Client: The target is the dinitrogenase iron-molybdenum cofactor protein.

Target sequence: MRIAIPSKTAEGLFAEVEEHFGKARYFTFVDVNDVGELVAIDVEEVDFEGHAPGQIPSWIKSKGADVVLTGGMGHRAIDFFNSLGIKVITGVSGVIKDVVKNFVEGRLKEQAEPCKESKSHAHP

Starting binder: RNNFFFYIDDEELRKLFRKLRKKVSRKKWTEFASIFFQIVAVYENKGLEEIKKKAEEKIKILQ

Consultant: Every structure and binding effect we discuss is a computed prediction, not a measurement.

Client: How does F6M+F37M fare?

Consultant: The binder's loop residue Phe6 touches target Leu13, Leu38 and Lys97, while Phe37, in helix 2, sits against target Gly12, Leu13, Phe14 and Ile41. The variant comes out behind the start in the prediction. Met37 keeps those neighbours, but Met6 has no steady partner, so lost loop packing may contribute.

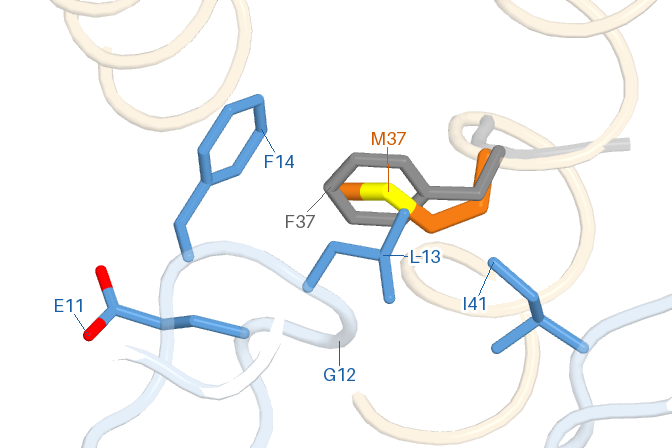
F37M beside target Gly12, Leu13, Phe14 and Ile41, with the old side chain gray, the new one orange and target residues blue. Here and below, any dashes link polar atoms that lie close in one sampled model; some don't hold up in repeat predictions, and the text doesn't count them.

Client: And F5M+F17W?

Consultant: Loop residue Phe5 meets target Val32, Leu38, Val100 and Lys101; Phe17, in helix 1, meets target Glu11 and Phe14. The prediction puts this pair behind. Trp17 retains both partners, while Met5 shifts to target Leu13, Leu38 and Lys97, perhaps filling that largely nonpolar patch less well.

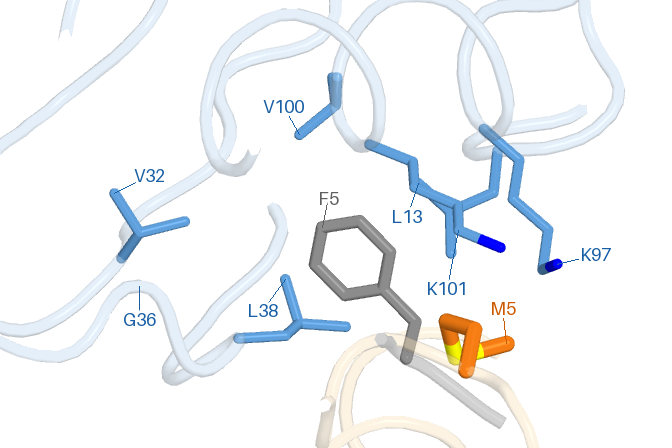
F5M among target Leu13, Val32, Leu38, Lys97 and Val100.

Client: What about D10E+F37E?

Consultant: Asp10, in helix 1, forms a salt bridge with target Lys97, and Phe37 occupies the patch around target Phe14. This variant falls far behind, with no reliable binding pose. Burying a carboxylate among nonpolar groups is a plausible cause, though neither mutation is isolated.

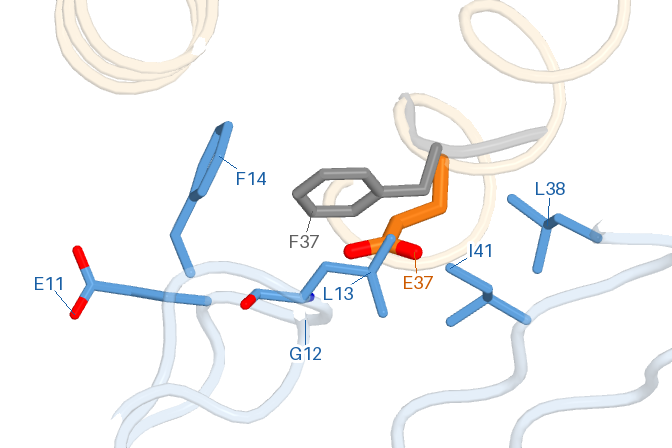
F37E overlaid on the incumbent's pose, near target Leu13, Phe14 and Ile41.

Client: What happens with R1Y+F17E?

Consultant: The binder's terminal Arg1 has no lasting contact, and Phe17 rests on target Glu11 and Phe14. The result is far behind the incumbent. Tyr1 remains unengaged; Glu17 still touches target Phe14 but brings negative charge close to Glu11, suggesting repulsion.

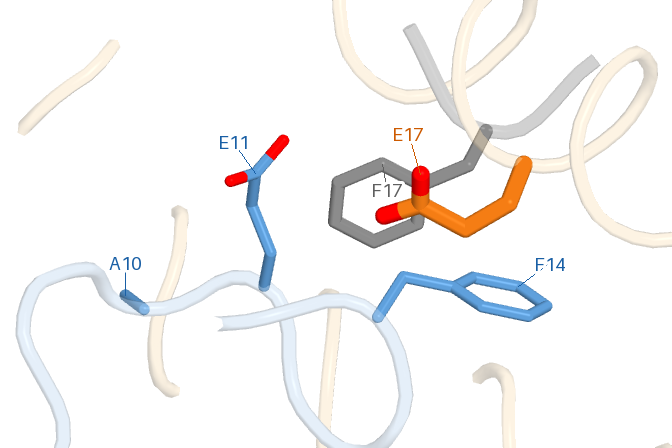
F17E beside target Glu11 and Phe14.

Client: How about F4A+S34V?

Consultant: Phe4, in the binder's loop, covers target Lys101 and Val104. Ser34, in helix 2, hydrogen-bonds to the backbone of target Val43. The pair comes out far behind. Ala4 only grazes target Lys101, and Val34 touches target Asp42 and Val43 but lacks a hydroxyl for that bond. Either loss could matter.

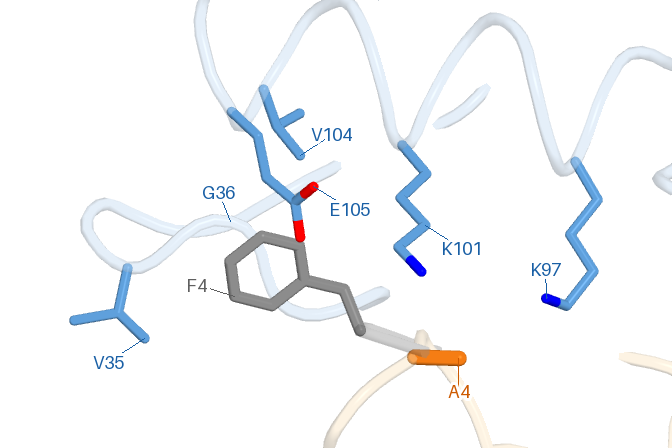
F4A near target Lys101, Val104 and Glu105.

Client: And A33V+S34A?

Consultant: Both helix 2 residues face target Val43, Ala33 through packing and Ser34 through its hydrogen bond. This variant trails the incumbent. Val33 adds contact with target Glu11, but Ala34 merely brushes target Ile41 and Asp42. The missing bond or extra bulk may unsettle the helix.

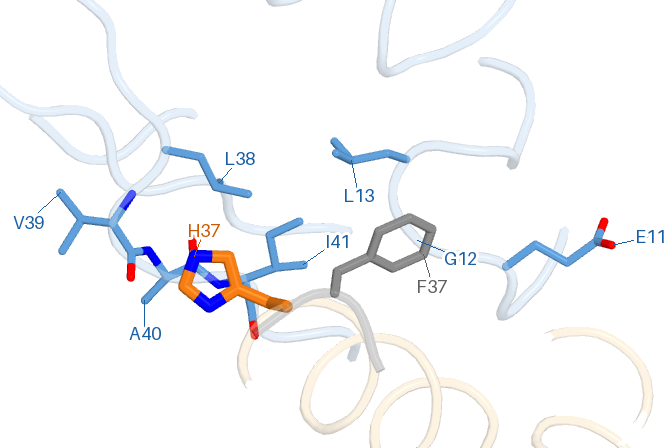
F37H overlaid on the incumbent's pose, near target Gly12, Leu13 and Ile41.

Client: Where does that leave A33V+S34A and W29H+F37H, which precedes it in the order of variants?

Consultant: In helix 2, Trp29 grazes target Ala10, and Phe37 fills the patch around target Phe14. W29H+F37H comes out far behind, without a dependable pose; the more polar histidine may give this starting interface too little support. Neither variant is carried forward, so the start remains the incumbent.

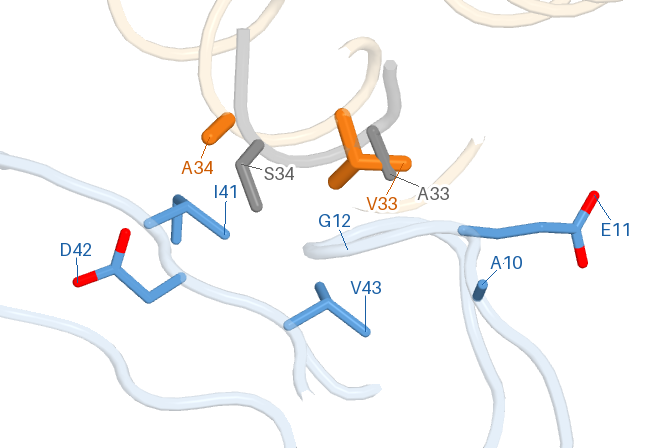
A33V+S34A near target Glu11, Ile41, Asp42 and Val43.

Client: What does D10E+A41L do?

Consultant: Asp10 pairs with target Lys97, and Ala41, in helix 2, touches only target Leu38. The variant comes out ahead in the prediction and becomes the incumbent. Glu10 preserves the salt bridge, while Leu41 spans target Leu38, Val39, Ala40 and Ile41. Broader hydrophobic packing plausibly helps, even though binder Gln38 loses its bond to the target's Val39 backbone, but the mutations share the credit.

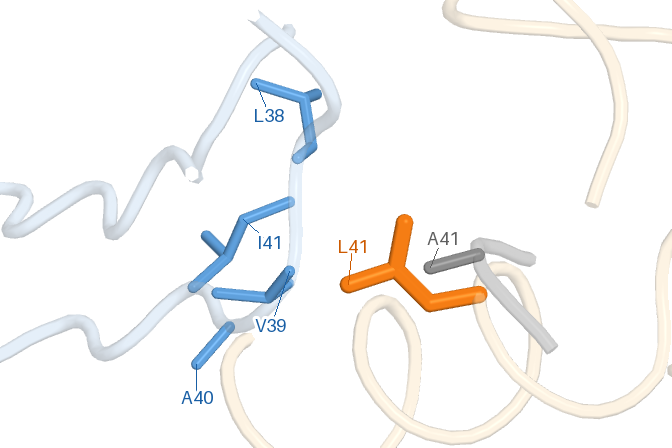
A41L against target Leu38, Val39, Ala40 and Ile41.

Client: From there, what about R14L+L41Y?

Consultant: Arg14, in helix 1, leans on target Phe14, and Leu41 lies along target Leu38 through Ile41. This pair lands behind. Leu14 maintains its contact, whereas Tyr41 scarcely reaches target Leu38, suggesting that the rigid ring fits poorly there.

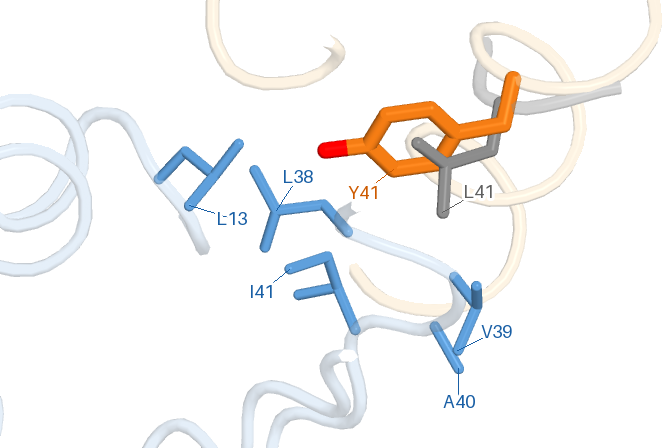
L41Y near target Leu38, Val39, Ala40 and Ile41.

Client: And L13N+F37W?

Consultant: The binder's Leu13, in helix 1, skims target Phe14, which Phe37 also contacts. The prediction places the variant behind. Asn13 touches target Phe14, and Trp37 keeps the old ring's partners while adding a hydrogen bond to the target's Glu11 backbone. These contacts do not explain the setback.

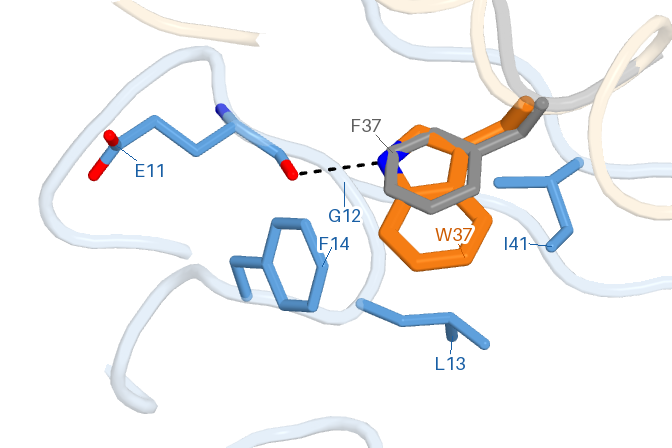
F37W among target Glu11, Gly12, Leu13, Phe14 and Ile41.

Client: How does L13N+A33L compare?

Consultant: Binder Leu13 lightly contacts target Phe14, and Ala33 sits against target Val43. This one comes out far behind, and its placement is uncertain. Leucine may crowd helix 2 against the target strand, though replacing the binder's Leu13 could also disturb its fold.

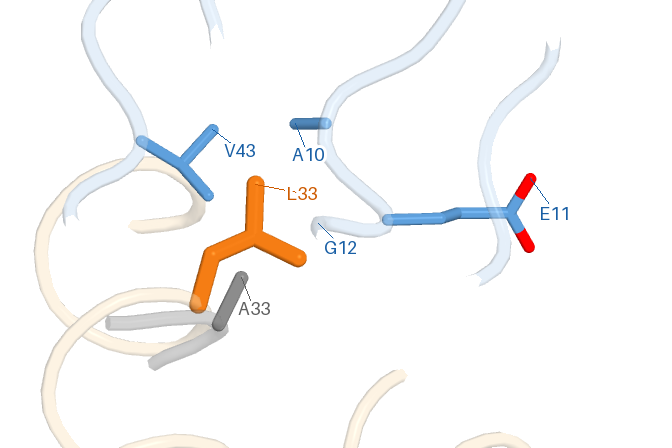
A33L overlaid on the incumbent's pose, near target Glu11, Gly12 and Val43.

Client: What about W29H+F37H on this incumbent?

Consultant: Trp29 still brushes target Ala10, and Phe37 meets target Gly12, Leu13, Phe14 and Ile41. This time the variant comes out about level, and the incumbent stays. Both histidines retain those contacts, and His37 hydrogen-bonds to the target's Leu13 backbone. D10E+A41L may supply enough support to tolerate a pair that the start could not.

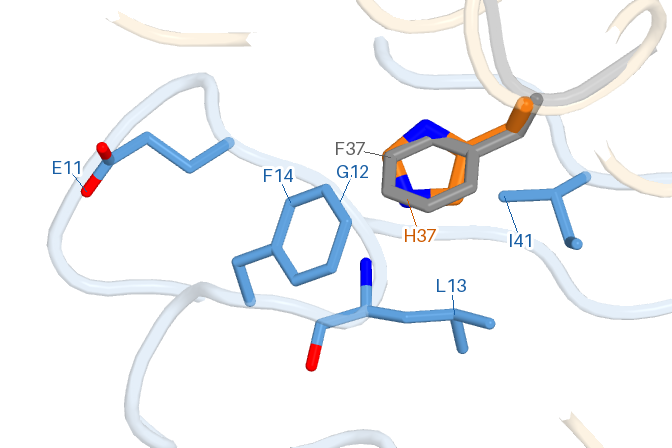
F37H beside target Gly12, Leu13, Phe14 and Ile41.

Client: And E10Y+A33M?

Consultant: Glu10 bridges to target Lys97, and Ala33 touches target Val43. The variant finishes far behind. Tyr10 trades the salt bridge for packing against target Phe14 and Lys97. Met33 reaches target Glu11, Gly12 and Ile41 through Val43, but binder Leu41 loses target Val39 and Ile41. The longer side chain may displace helix 2, so extra contacts need not mean a better fit.

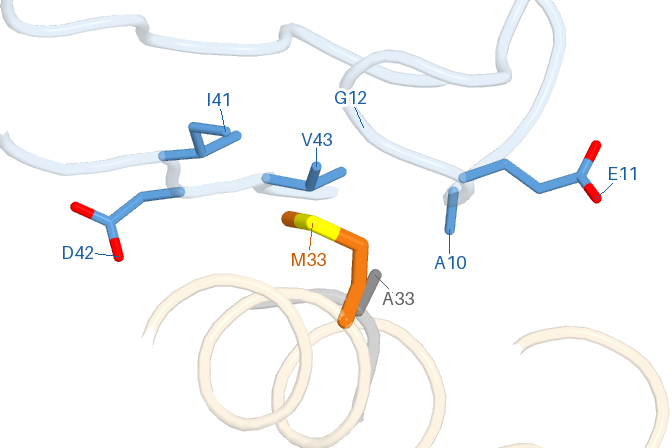
A33M among target Glu11, Gly12, Ile41, Asp42 and Val43.

Client: What comes of E10L+T30A?

Consultant: Glu10 has that same salt bridge, and Thr30, in helix 2, contacts target Tyr26, Val43 and Glu44. The prediction puts this variant ahead, so both mutations join the incumbent. Leu10 only skims target Phe14 and Lys97, while Ala30 keeps threonine's partners. Binder Phe4, Phe5 and Phe6 gain target Val104, Leu13 and Leu38 respectively, although Leu41 loses some reach. A better-seated loop may explain the gain; the salt bridge appears dispensable.

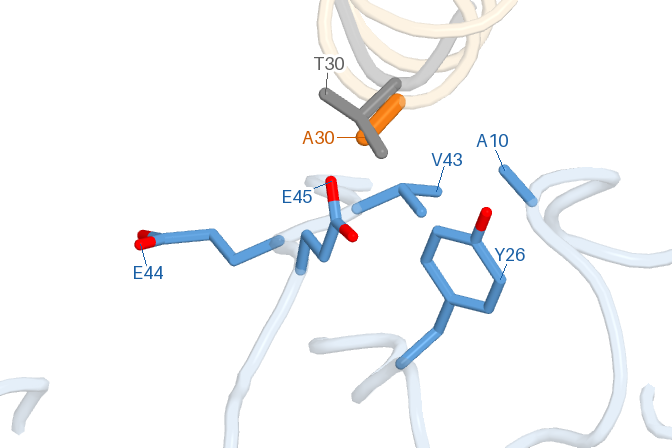
T30A beside target Tyr26, Val43 and Glu44.

Client: How about F6Y+L10F?

Consultant: Phe6 rests on target Leu13 and Leu38, and Leu10 grazes target Phe14 and Lys97. The result is roughly a tie, leaving the incumbent in place. Phe10 nestles against target Leu13, Phe14 and Lys97, but Tyr6 disengages, so gain and loss may cancel.

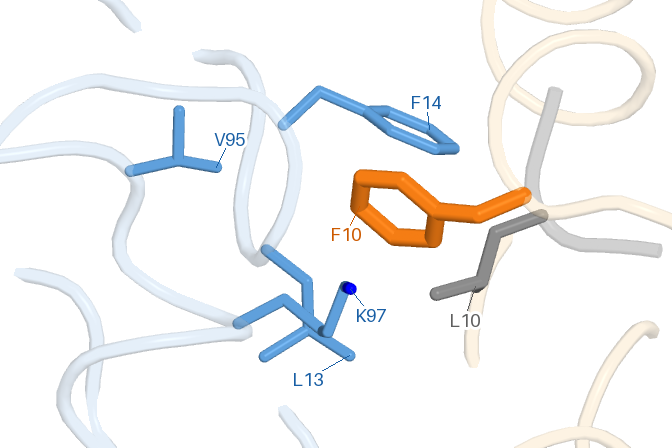
L10F near target Leu13, Phe14 and Lys97.

Client: And F17I+L41Q?

Consultant: Phe17 contacts target Glu11 and Phe14; Leu41 now contacts target Leu38 and Ala40. This pair comes out about even and is not kept. Ile17 holds on to target Phe14, and Gln41 hydrogen-bonds to the target's Val39 backbone, perhaps compensating for lost packing.

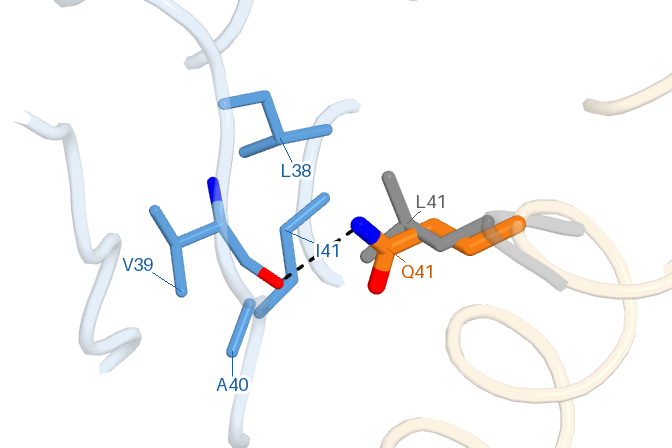
L41Q beside target Leu38, Val39 and Ala40.

Client: What does R14L+I61E change?

Consultant: Arg14 lies against target Phe14, while Ile61, in helix 3, has no steady target partner. The prediction is essentially unchanged, and the incumbent stands. Leu14 keeps the contact and Glu61 makes none, suggesting that binder position 14 contributes packing more than charge.

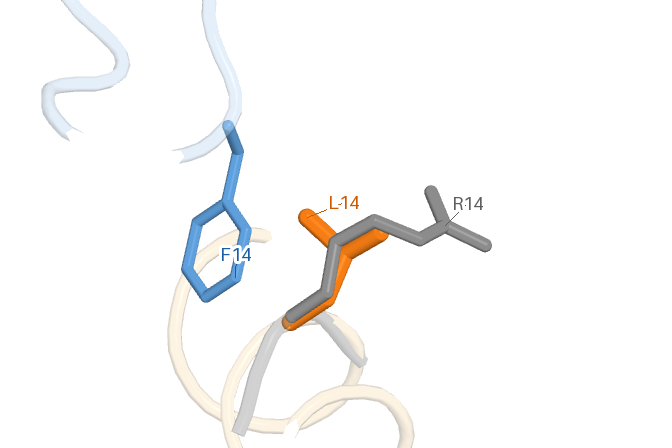
R14L against target Phe14.

Client: And F5W+A33E?

Consultant: Phe5 now sits among target Leu13, Leu38, Lys97 and Val100, and Ala33 faces target Val43. The variant comes out far behind, with no trustworthy pose. Tryptophan may be too large for its site, or glutamate too bulky and charged for alanine's.

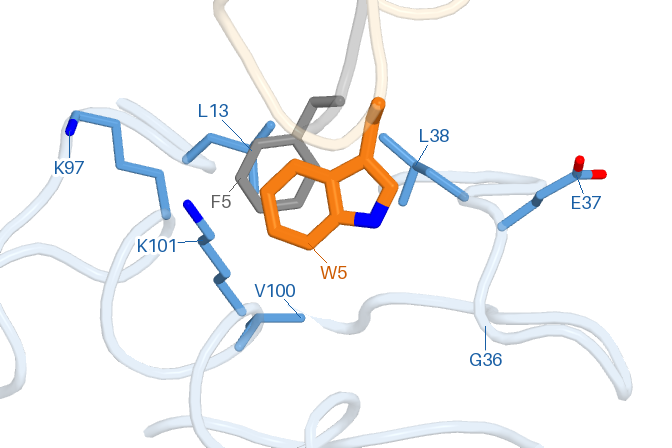
F5W overlaid on the incumbent's pose, near target Leu13, Leu38, Lys97 and Val100.

Client: Which design is best overall?

Consultant: The one carrying D10L+T30A+A41L, which comes out far ahead of the start and has a confidently predicted interface.

Final binder: RNNFFFYIDLEELRKLFRKLRKKVSRKKWAEFASIFFQIVLVYENKGLEEIKKKAEEKIKILQ

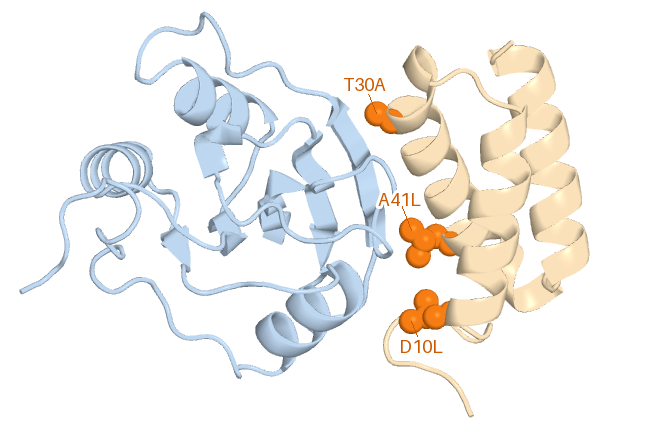
The final complex, with the target pale blue, the binder pale orange and the side chains of D10L+T30A+A41L as orange spheres.

Client: So what does this target want from a binder?

Consultant: The predictions favor broad hydrophobic coverage, although paired mutations make each position's preference an inference. The binder's Phe4, Phe5 and Phe6 cover target Leu13, Leu38 and the helix from Lys97 to Glu105. Its Arg14, Phe17 and Phe37 surround target Phe14, with leucine tolerated at 14, isoleucine at 17, and histidine at 37 only in an improved background. Binder Arg18 and Arg21 offer complementary charge to target Glu11.

Along helix 2, the predictions favor small residues at 30 and 33, serine at 34 to bond with the target's Val43 backbone, and leucine at 41, where glutamine also appears workable. Binder position 10 can be nonpolar. They argue against replacing the loop phenylalanines, placing acids at 17 or 37, putting tyrosine at 41, removing the hydroxyl at 34, or enlarging Ala33.